The starting design is an antibody Fv that sits against the helices and connecting loops of a tetratricopeptide repeat protein from Bradyrhizobium. The target sequence may represent just one domain of that protein.

Target: MALALDDYDRSIRANANRADVFNSRCFTRAIVGRLQEALADCEQSLKMAPNDAYTLDSRALAHLKLGDLDAAIADYDAALNIKPGLDGSLYGRGLAKRKKGDSEGAERDIAAAKAINAGIADVFSHYGVE

Starting design: VH: QVQLVQSGAEVKKPGSSVKVSCKASGGTLILYHSHWVRQAPGQGLEYLGYIFPFIGYANYNEKFKGRVTITADKSTSTAYMELSSLRSEDTAVYYCARENRHSRYYTEEYWGQGTMVTVSS VL: DVVMTQSPLSLPVTLGQPASISCRSSQSLLDLNGDTNLYWFQQRPGQSPRRLIYKVSNRDSGVPDRFSGSGSGTDFTLKISRVEAEDVGVYYCMQSTPTTWTFGQGTKLEIK

Here is the predicted structure of the unmutated complex.
């Protein structure tokens, strides 16, 4: 992970007009737990490309790990409205719903995510979210 | 700028194994799918499989019936493809490719330069 | 298993003239996101494959606008509006799923 972040930092220093690199750094920072920095990167990426479902998914992951469950669900909802088959957004929204006590909504989202990607739970375990 | 640099050409005897490396320079492999494709002389492209190094998950084309193993070293940003029980029909150029599945910019797909593997007695 | 079928397999073209390559899949390539996972690759002689078109019609960065892709469902077309000498090579369509890629047989484009 450290090598990935170093590469993104160098890329952004070379060209600060790369929404994709800001999303990649947001996502990687969210995974390693640098959550406020991740939010700032995702906000910058969305400023440059406002309707990017993948960046909304990345920001939702950062919110989920912060425990901001309503914000996470809002961002996952926005991502899924653009791309309904994003397995990561379905699974992450399911986890947020479960943490809020919506067991039925959570089960529906988690089942839909696993139907697309049977390994998605293992991916989220490696993100540090269960 | 990301570059994928593959190991050098190899000459192998039938029944042996080959392990081809693919190292990311100016980038990383950990959060990307690393795909492997081969091309026999004068033939089309044939898919071998991929690895997602973050969780260590690999998936393979059924045709290779357990002869192919794809691995990655997260610390060196290097993916590996090993093909065992080599036959003359395994003579091919072997390519690695990195795919970003977490971006609308799927367009930043990078390919290695290819590794010629020759299987002859 | 998805089968990808290209035609023609050999395409001699006069320099400056248009070229068209067909690709047909054995089943629909539309996914749950409403994306159609059909891609076009170019392989120049002695080089690695290079993706030209992603998701039917989107050109990759640095791909000249004389290349265009179209189609839906199971039938797809790559067009080159005016063939240049640098376009010589083999063109592949490819479909992807979360677990696999499947290539067509290739179409060899030559200047006649």
């Amino acid at each position: 992970m450290a090598l990935a972040l170093d590469d993104y930092d160098r890329s952004i220093r070379a060209n600060a007009n790369r929404a994709d690199v800001f999303n990649s750094r947001c996502f990687t920072r969210a995974i390693v737990g640098r959550l406020q920095e991740a939010l700032a990167d995702c906000e910058q990426s969305l400023k440059m490309a406002p309707n990017d479902a993948y960046t909304l998914d990345s920001r939702a992951l950062a919110h989920l790990k912060l425990g901001d469950l309503d914000a996470a669900i809002a961002d996952y909802d926005a991502a899924l409205n653009i791309k309904p088959g994003l397995d990561g957004s379905l699974y992450g929204r399911g986890l947020a719903k479960r943490k809020k006590g919506d067991s039925e909504g959570a089960e529906r989202d988690i089942a839909a995510a696993k139907a697309i990607n049977a390994g998605i739970a293992d991916v989220f375990s490696h993100y540090g979210v269960e | 700028q990301v570059q994928l640099v593959q190991s050098g050409a190899e000459v192998k005897k039938p029944g042996s194994s080959v392990k081809v490396s693919c190292k990311a320079s100016g980038g990383t492999l950990i959060l990307y799918h690393s795909h492997w494709v081969r091309q026999a002389p004068g033939q089309g492209l044939e898919y071998l499989g991929y690895i997602f190094p973050f969780i260590g998950y690999a998936n393979y084309n059924e045709k290779f019936k357990g002869r192919v193993t794809i691995t990655a070293d997260k610390s060196t940003s290097t993916a590996y493809m090993e093909l065992s029980s080599l036959r003359s029909e395994d003579t091919a150029v072997y390519y690695c490719a990195r795919e970003n599945r977490h971006s609308r910019y799927y367009t930043e797909e990078y390919w290695g330069q290819g590794t010629m593997v020759t299987v002859s007695s | 298993d998805v089968v990808m079928t290209q035609s023609p397999l050999s395409l001699p073209v006069t320099l400056g003239q248009p070229a068209s390559i067909s690709c047909r899949s054995s089943q629909s390539l539309l996914d749950l996101n409403g994306d159609t996972n059909l891609y076009w690759f170019q392989q120049r002689p002695g080089q690695s494959p290079r993706r030209l078109i992603y998701k039917v019609s989107n050109r990759d960065s640095g791909v000249p606008d004389r290349f265009s892709g179209s189609g839906s469902g199971t039938d797809f077309t790559l067009k080159i509006s005016r063939v240049e000498a640098e376009d010589v090579g083999v063109y592949y369509c490819m479909q992807s799923t979360p677990t696999t890629w499947t290539f067509g047989q290739g179409t060899k484009l030559e200047i006649k």

Every statement about binding comes from a prediction of the interface, so structures and outcomes alike are computed, not measured. Numbering runs sequentially along each chain and follows no antibody scheme.

The heavy chain supplies most of the contacts. Its CDR-H1 meets target M1 and F27, while CDR-H2 covers a largely hydrophobic patch that includes target I31, V123, H126 and Y127. CDR-H3 reaches a more polar surface around target D20, N23, D52, Y54 and S58. The light chain uses CDR-L1 to touch target K83, G85 and I116. Each mutant is made from the running best, initially this design, and compared with it.

## Mutant 1: heavy H102L + Y105H

Heavy H102 rests against target F27 and hydrogen-bonds to target N23, S58 and the backbone of Y54. Heavy Y105 touches target D20. With both replaced, predicted affinity is lower, and the starting design stays.

The pose shifts. Heavy L102 keeps target F27 and makes a backbone hydrogen bond to target S24, while heavy H105 moves to target Y54. Heavy R104 gains a salt bridge with target D57, but CDR-H1 loses contacts. Leucine's side chain cannot hydrogen-bond, which is a likely cost, although the two mutations cannot be judged separately.

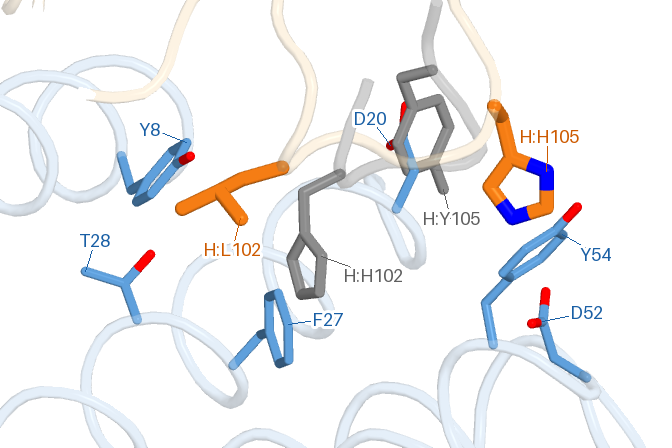
Heavy H102L + Y105H near target D20, F27 and Y54, with old side chains in gray, new ones in orange and target residues in blue. In every panel, a dashed line is a polar contact in that particular model; the discussion ignores those that don't recur across predictions.

## Mutant 2: heavy G26K + F54R

Heavy G26 only grazes target D7, whereas heavy F54 nestles among target M1, I31, H126 and Y127. Predicted affinity is far lower, and the pair is dropped.

No reliable pose emerges. Placing charged arginine in a hydrophobic patch is a plausible cause, but losing a flexible glycine from CDR-H1 could also contribute.

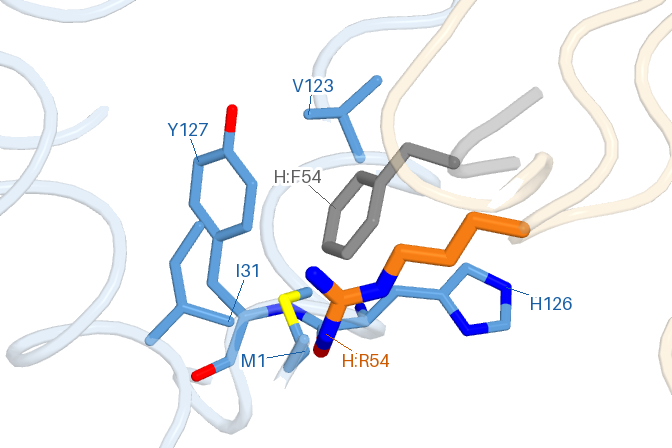
Heavy F54R with target M1, I31, H126 and Y127.

## Mutant 3: light N33E

Light N33 lies against target K83 and G85 and hydrogen-bonds to the backbone of the latter. Glutamate here gives much lower predicted affinity, so asparagine stays.

The complex is too uncertain to show new contacts. An amide can donate a hydrogen bond to a backbone carbonyl, which the longer, charged glutamate cannot. That fit may matter more than any attraction to the nearby lysine.

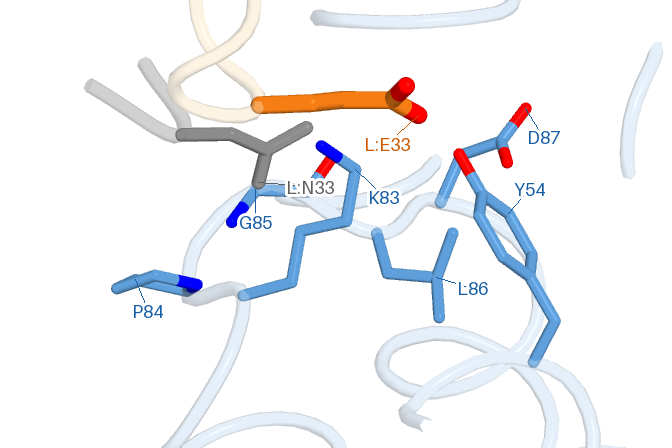
Light N33E beside target K83, P84 and G85.

## Mutant 4: light D35R

Light D35 forms a salt bridge with target K83. Reversing its charge leaves predicted affinity far lower, and the mutation is discarded.

The Fv has no dependable placement. Presumably arginine both removes the attraction to the lysine and introduces repulsion.

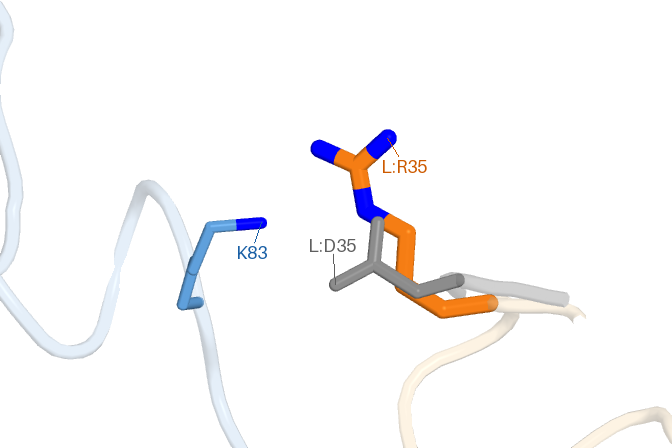
Light D35R and target K83.

## Mutant 5: light D35L

The same aspartate, the partner of target K83, now becomes an uncharged leucine. Again predicted affinity is far lower, and the running best is unchanged.

There is no trustworthy pose, but the comparison with arginine is informative. Leucine brings no repelling charge, so losing the carboxylate may be damaging enough by itself.

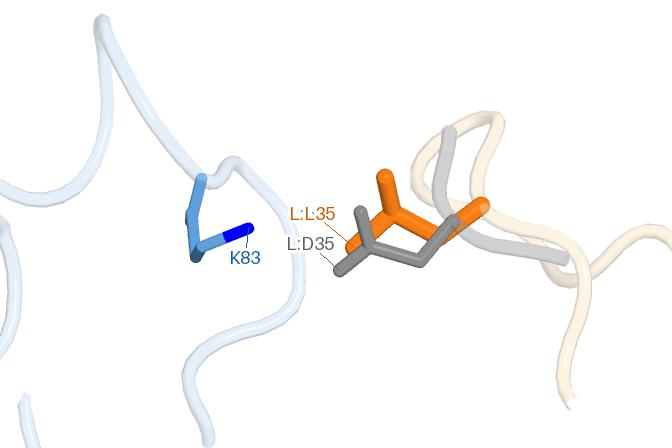
Light D35L and target K83.

## Mutant 6: light L32W

Light L32 makes a hydrophobic contact with target I116. The tryptophan mutant has much lower predicted affinity and is set aside.

Its binding geometry is unresolved. Tryptophan is also hydrophobic, but its broad, rigid ring may not fit between CDR-L1 and the target.

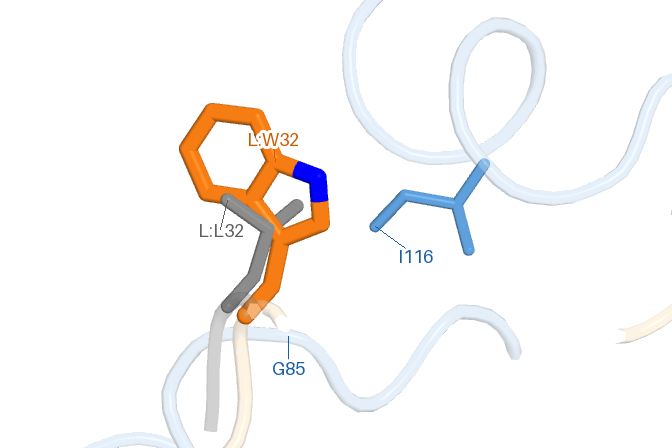
Light L32W with target G85 and I116.

## Mutant 7: heavy L31N

Heavy L31, in CDR-H1, leans on target F27. With asparagine, predicted affinity is higher, and this mutant becomes the running best.

Heavy N31 sits against target A4 and Y8 and hydrogen-bonds to the tyrosine. Elsewhere, heavy I30 trades target M1 for L3, light T99 reaches target N117, and heavy I55 loses target V123. The new hydrogen bond, which a leucine side chain cannot offer, probably contributes to the gain.

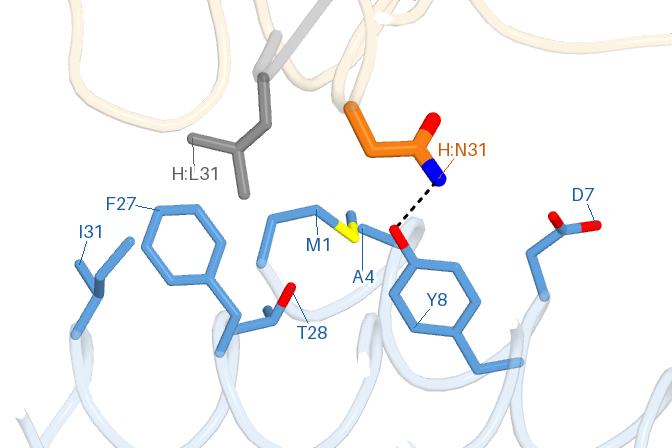
Heavy L31N among target A4, Y8 and F27.

## Mutant 8: heavy F54Y + Y57N

In the running best, heavy F54 touches target A4, T28, I31 and V32, and heavy Y57 lies across target D122, V123 and H126. Together the mutations make predicted affinity far lower, and neither is kept.

The prediction settles on no clear pose. The added hydroxyl at heavy 54 may be hard to bury, and asparagine at heavy 57 may cover too little of the helix. Either or both could be responsible.

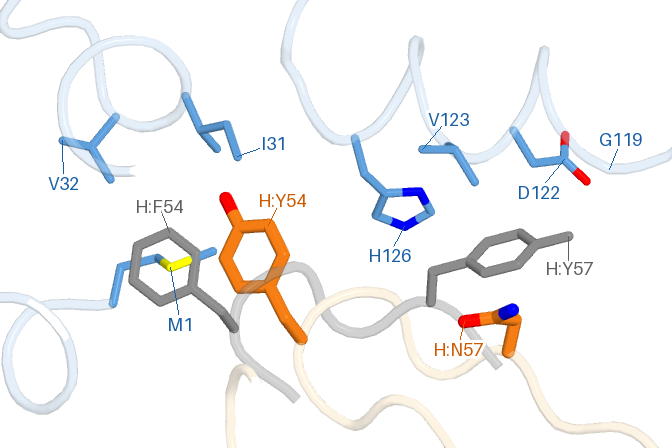
Heavy F54Y + Y57N with target I31, V32, D122, V123 and H126.

## Mutant 9: heavy F54L

Heavy F54, still against target A4, T28, I31 and V32, now changes alone. Predicted affinity comes out higher, so F54L joins heavy L31N in the running best.

Leucine contacts target M1, T28 and I31. Heavy I55 regains target V123, while the recently added contacts of heavy I30 and light T99 disappear. The patch evidently needs no aromatic ring, and a smaller hydrophobic side chain may settle into it more easily.

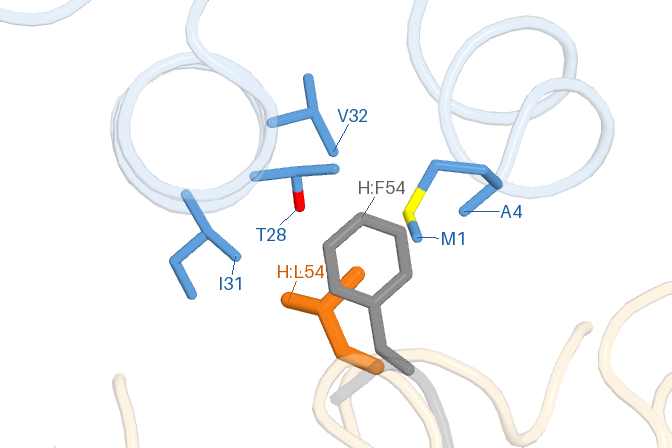
Heavy F54L near target M1, T28 and I31.

## Mutant 10: light D35E

Light D35, paired with target K83, is lengthened by one methylene group. Predicted affinity is essentially unchanged, and the running best keeps aspartate.

Glutamate preserves the salt bridge, although heavy I55 slips away from target V123. Taken with the arginine and leucine mutants, this suggests that negative charge matters more here than exact length.

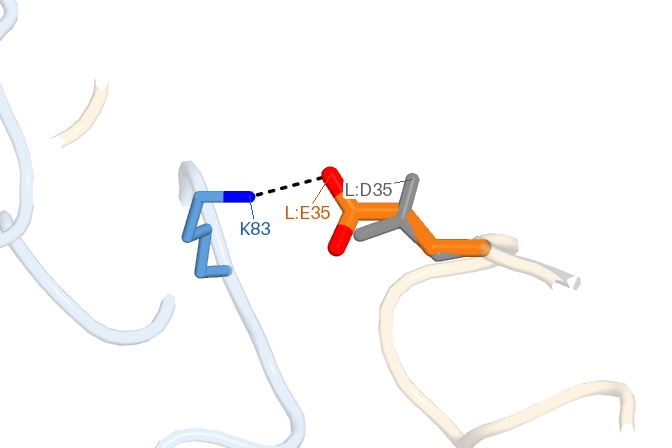
Light D35E and target K83.

## Mutant 11: heavy Y57R

Heavy Y57 spans target D122, V123 and H126. Arginine in its place gives far lower predicted affinity and is not carried forward.

No pose is secure enough to inspect. Although arginine could in principle pair with target D122, this helical surface seems to prefer a flat aromatic ring. That reading also fits the mutant containing heavy Y57N.

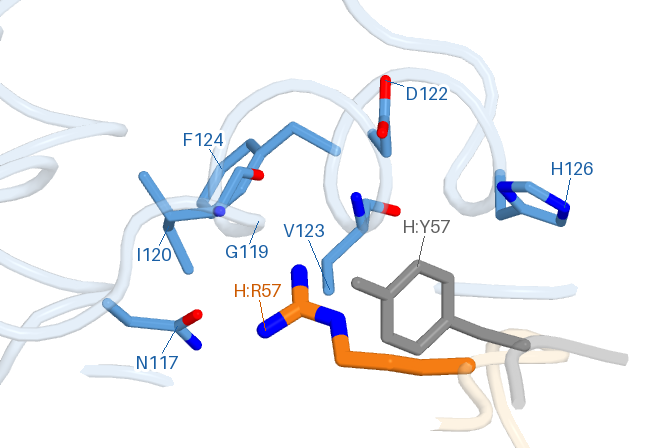
Heavy Y57R with target D122, V123 and H126.

## Mutant 12: heavy S34V + N100K

Neither heavy S34 in CDR-H1 nor heavy N100 in CDR-H3 touches the target consistently. The double mutant has higher predicted affinity and takes over as the running best.

Heavy K100 forms a salt bridge with target D20 and a hydrogen bond to target S24, while heavy V34 makes no lasting contact. Heavy F52 gains target I31, heavy H102 moves a hydrogen bond from target S58 to D57, and heavy I55 loses target V123. Lysine's reach and charge offer a plausible explanation, but an indirect contribution from valine cannot be excluded.

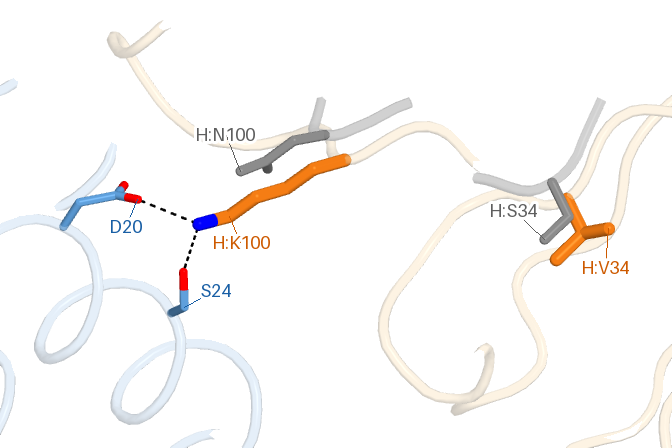
Heavy S34V + N100K with target D20 and S24.

## Mutant 13: heavy I55H

Heavy I55 is tucked against target H126 and Y127. Predicted affinity is much lower with histidine, so isoleucine remains.

The Fv shifts, and heavy H55 keeps only target H126. Farther away, heavy F52 leaves target I31, heavy K100 loses its salt bridge, and heavy H102 loses its backbone hydrogen bond to target N23. A polar ring may fit this spot poorly enough to displace neighbouring loops.

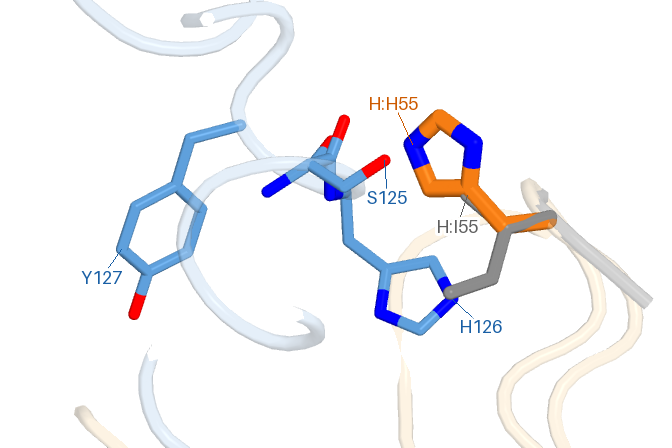
Heavy I55H beside target H126 and Y127.

## Mutant 14: heavy N31L + V34S

Both positions return to their starting residues. Heavy N31 touches target A4 and hydrogen-bonds to target Y8, whereas heavy V34 has no regular partner on the target. The result is lower predicted affinity, and the running best stands.

Heavy L31 contacts target Y8, S24 and F27 without the hydrogen bond. Heavy R104 gains a salt bridge with target D52, and heavy F52 loses target I31. This agrees with the earlier preference for asparagine, though the change at heavy 34 may share the cost.

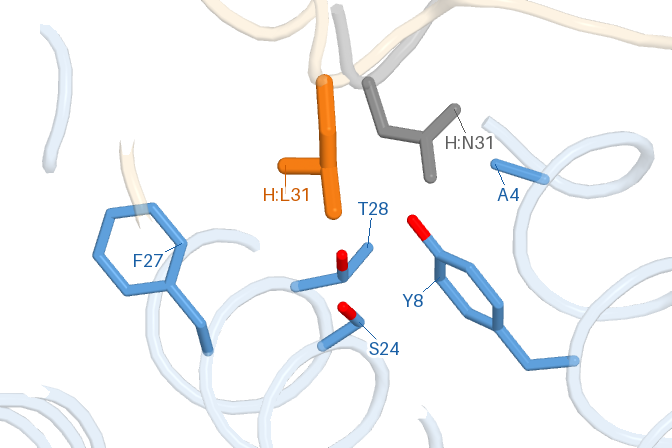
Heavy N31L among target A4, Y8, S24 and F27.

## Mutant 15: heavy I55N + H102W

Heavy I55 meets target H126 and Y127. Heavy H102 fits among target F27, Y54 and S58, with hydrogen bonds to target N23 and D57. Replacing both gives far lower predicted affinity, and the pair is rejected.

New contacts cannot be assigned reliably. Asparagine may give up hydrophobic packing, and tryptophan may crowd the site that histidine occupies, but their shares are unknown.

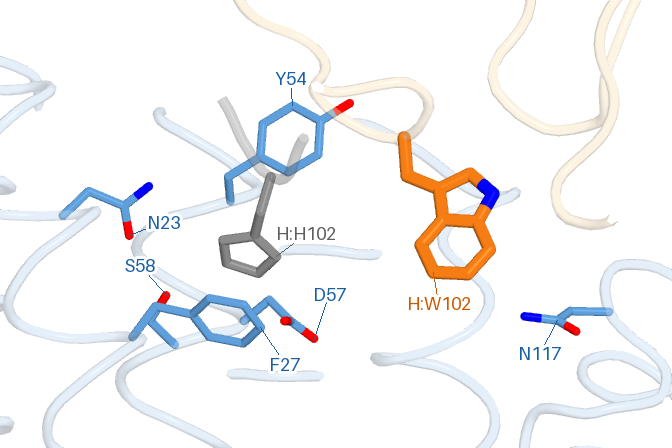
Heavy H102W with target N23, F27, Y54, D57 and S58.

## What the target wants

The best design overall is mutant 12, which carries heavy L31N + S34V + F54L + N100K. Its modelled interface is confident, and its predicted affinity is far higher than that of the starting design.

Final design: VH: QVQLVQSGAEVKKPGSSVKVSCKASGGTLINYHVHWVRQAPGQGLEYLGYIFPLIGYANYNEKFKGRVTITADKSTSTAYMELSSLRSEDTAVYYCAREKRHSRYYTEEYWGQGTMVTVSS VL: DVVMTQSPLSLPVTLGQPASISCRSSQSLLDLNGDTNLYWFQQRPGQSPRRLIYKVSNRDSGVPDRFSGSGSGTDFTLKISRVEAEDVGVYYCMQSTPTTWTFGQGTKLEIK

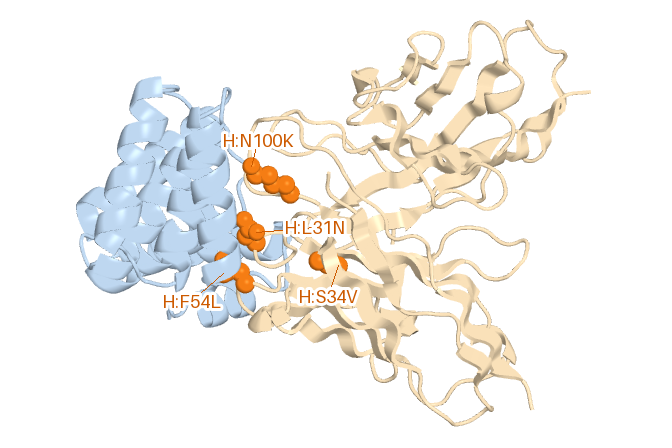
The whole final complex, with the target in pale blue, the binder in pale orange and side chains that differ from the start as orange spheres.

In CDR-H2, the predictions favor hydrophobic packing: leucine at heavy 54 against target T28 and I31, isoleucine at heavy 55 against target H126 and Y127, and tyrosine at heavy 57 across target D122, V123 and H126.

Elsewhere on the heavy chain they favor matched polar partners. Asparagine at heavy 31 hydrogen-bonds to target Y8, lysine at heavy 100 pairs with target D20, and histidine at heavy 102 combines ring packing with a hydrogen bond to target D57. The evidence for the last two, and for valine at heavy 34, comes only from paired mutations.

On the light chain, the predictions favor leucine at 32 beside target I116, asparagine at 33 for the backbone of target G85, and either acidic residue at 35 for target K83. They disfavor removing that negative charge, putting a bulky ring at light 32 or glutamate at light 33, and replacing the CDR-H2 contact residues with charged or more polar side chains.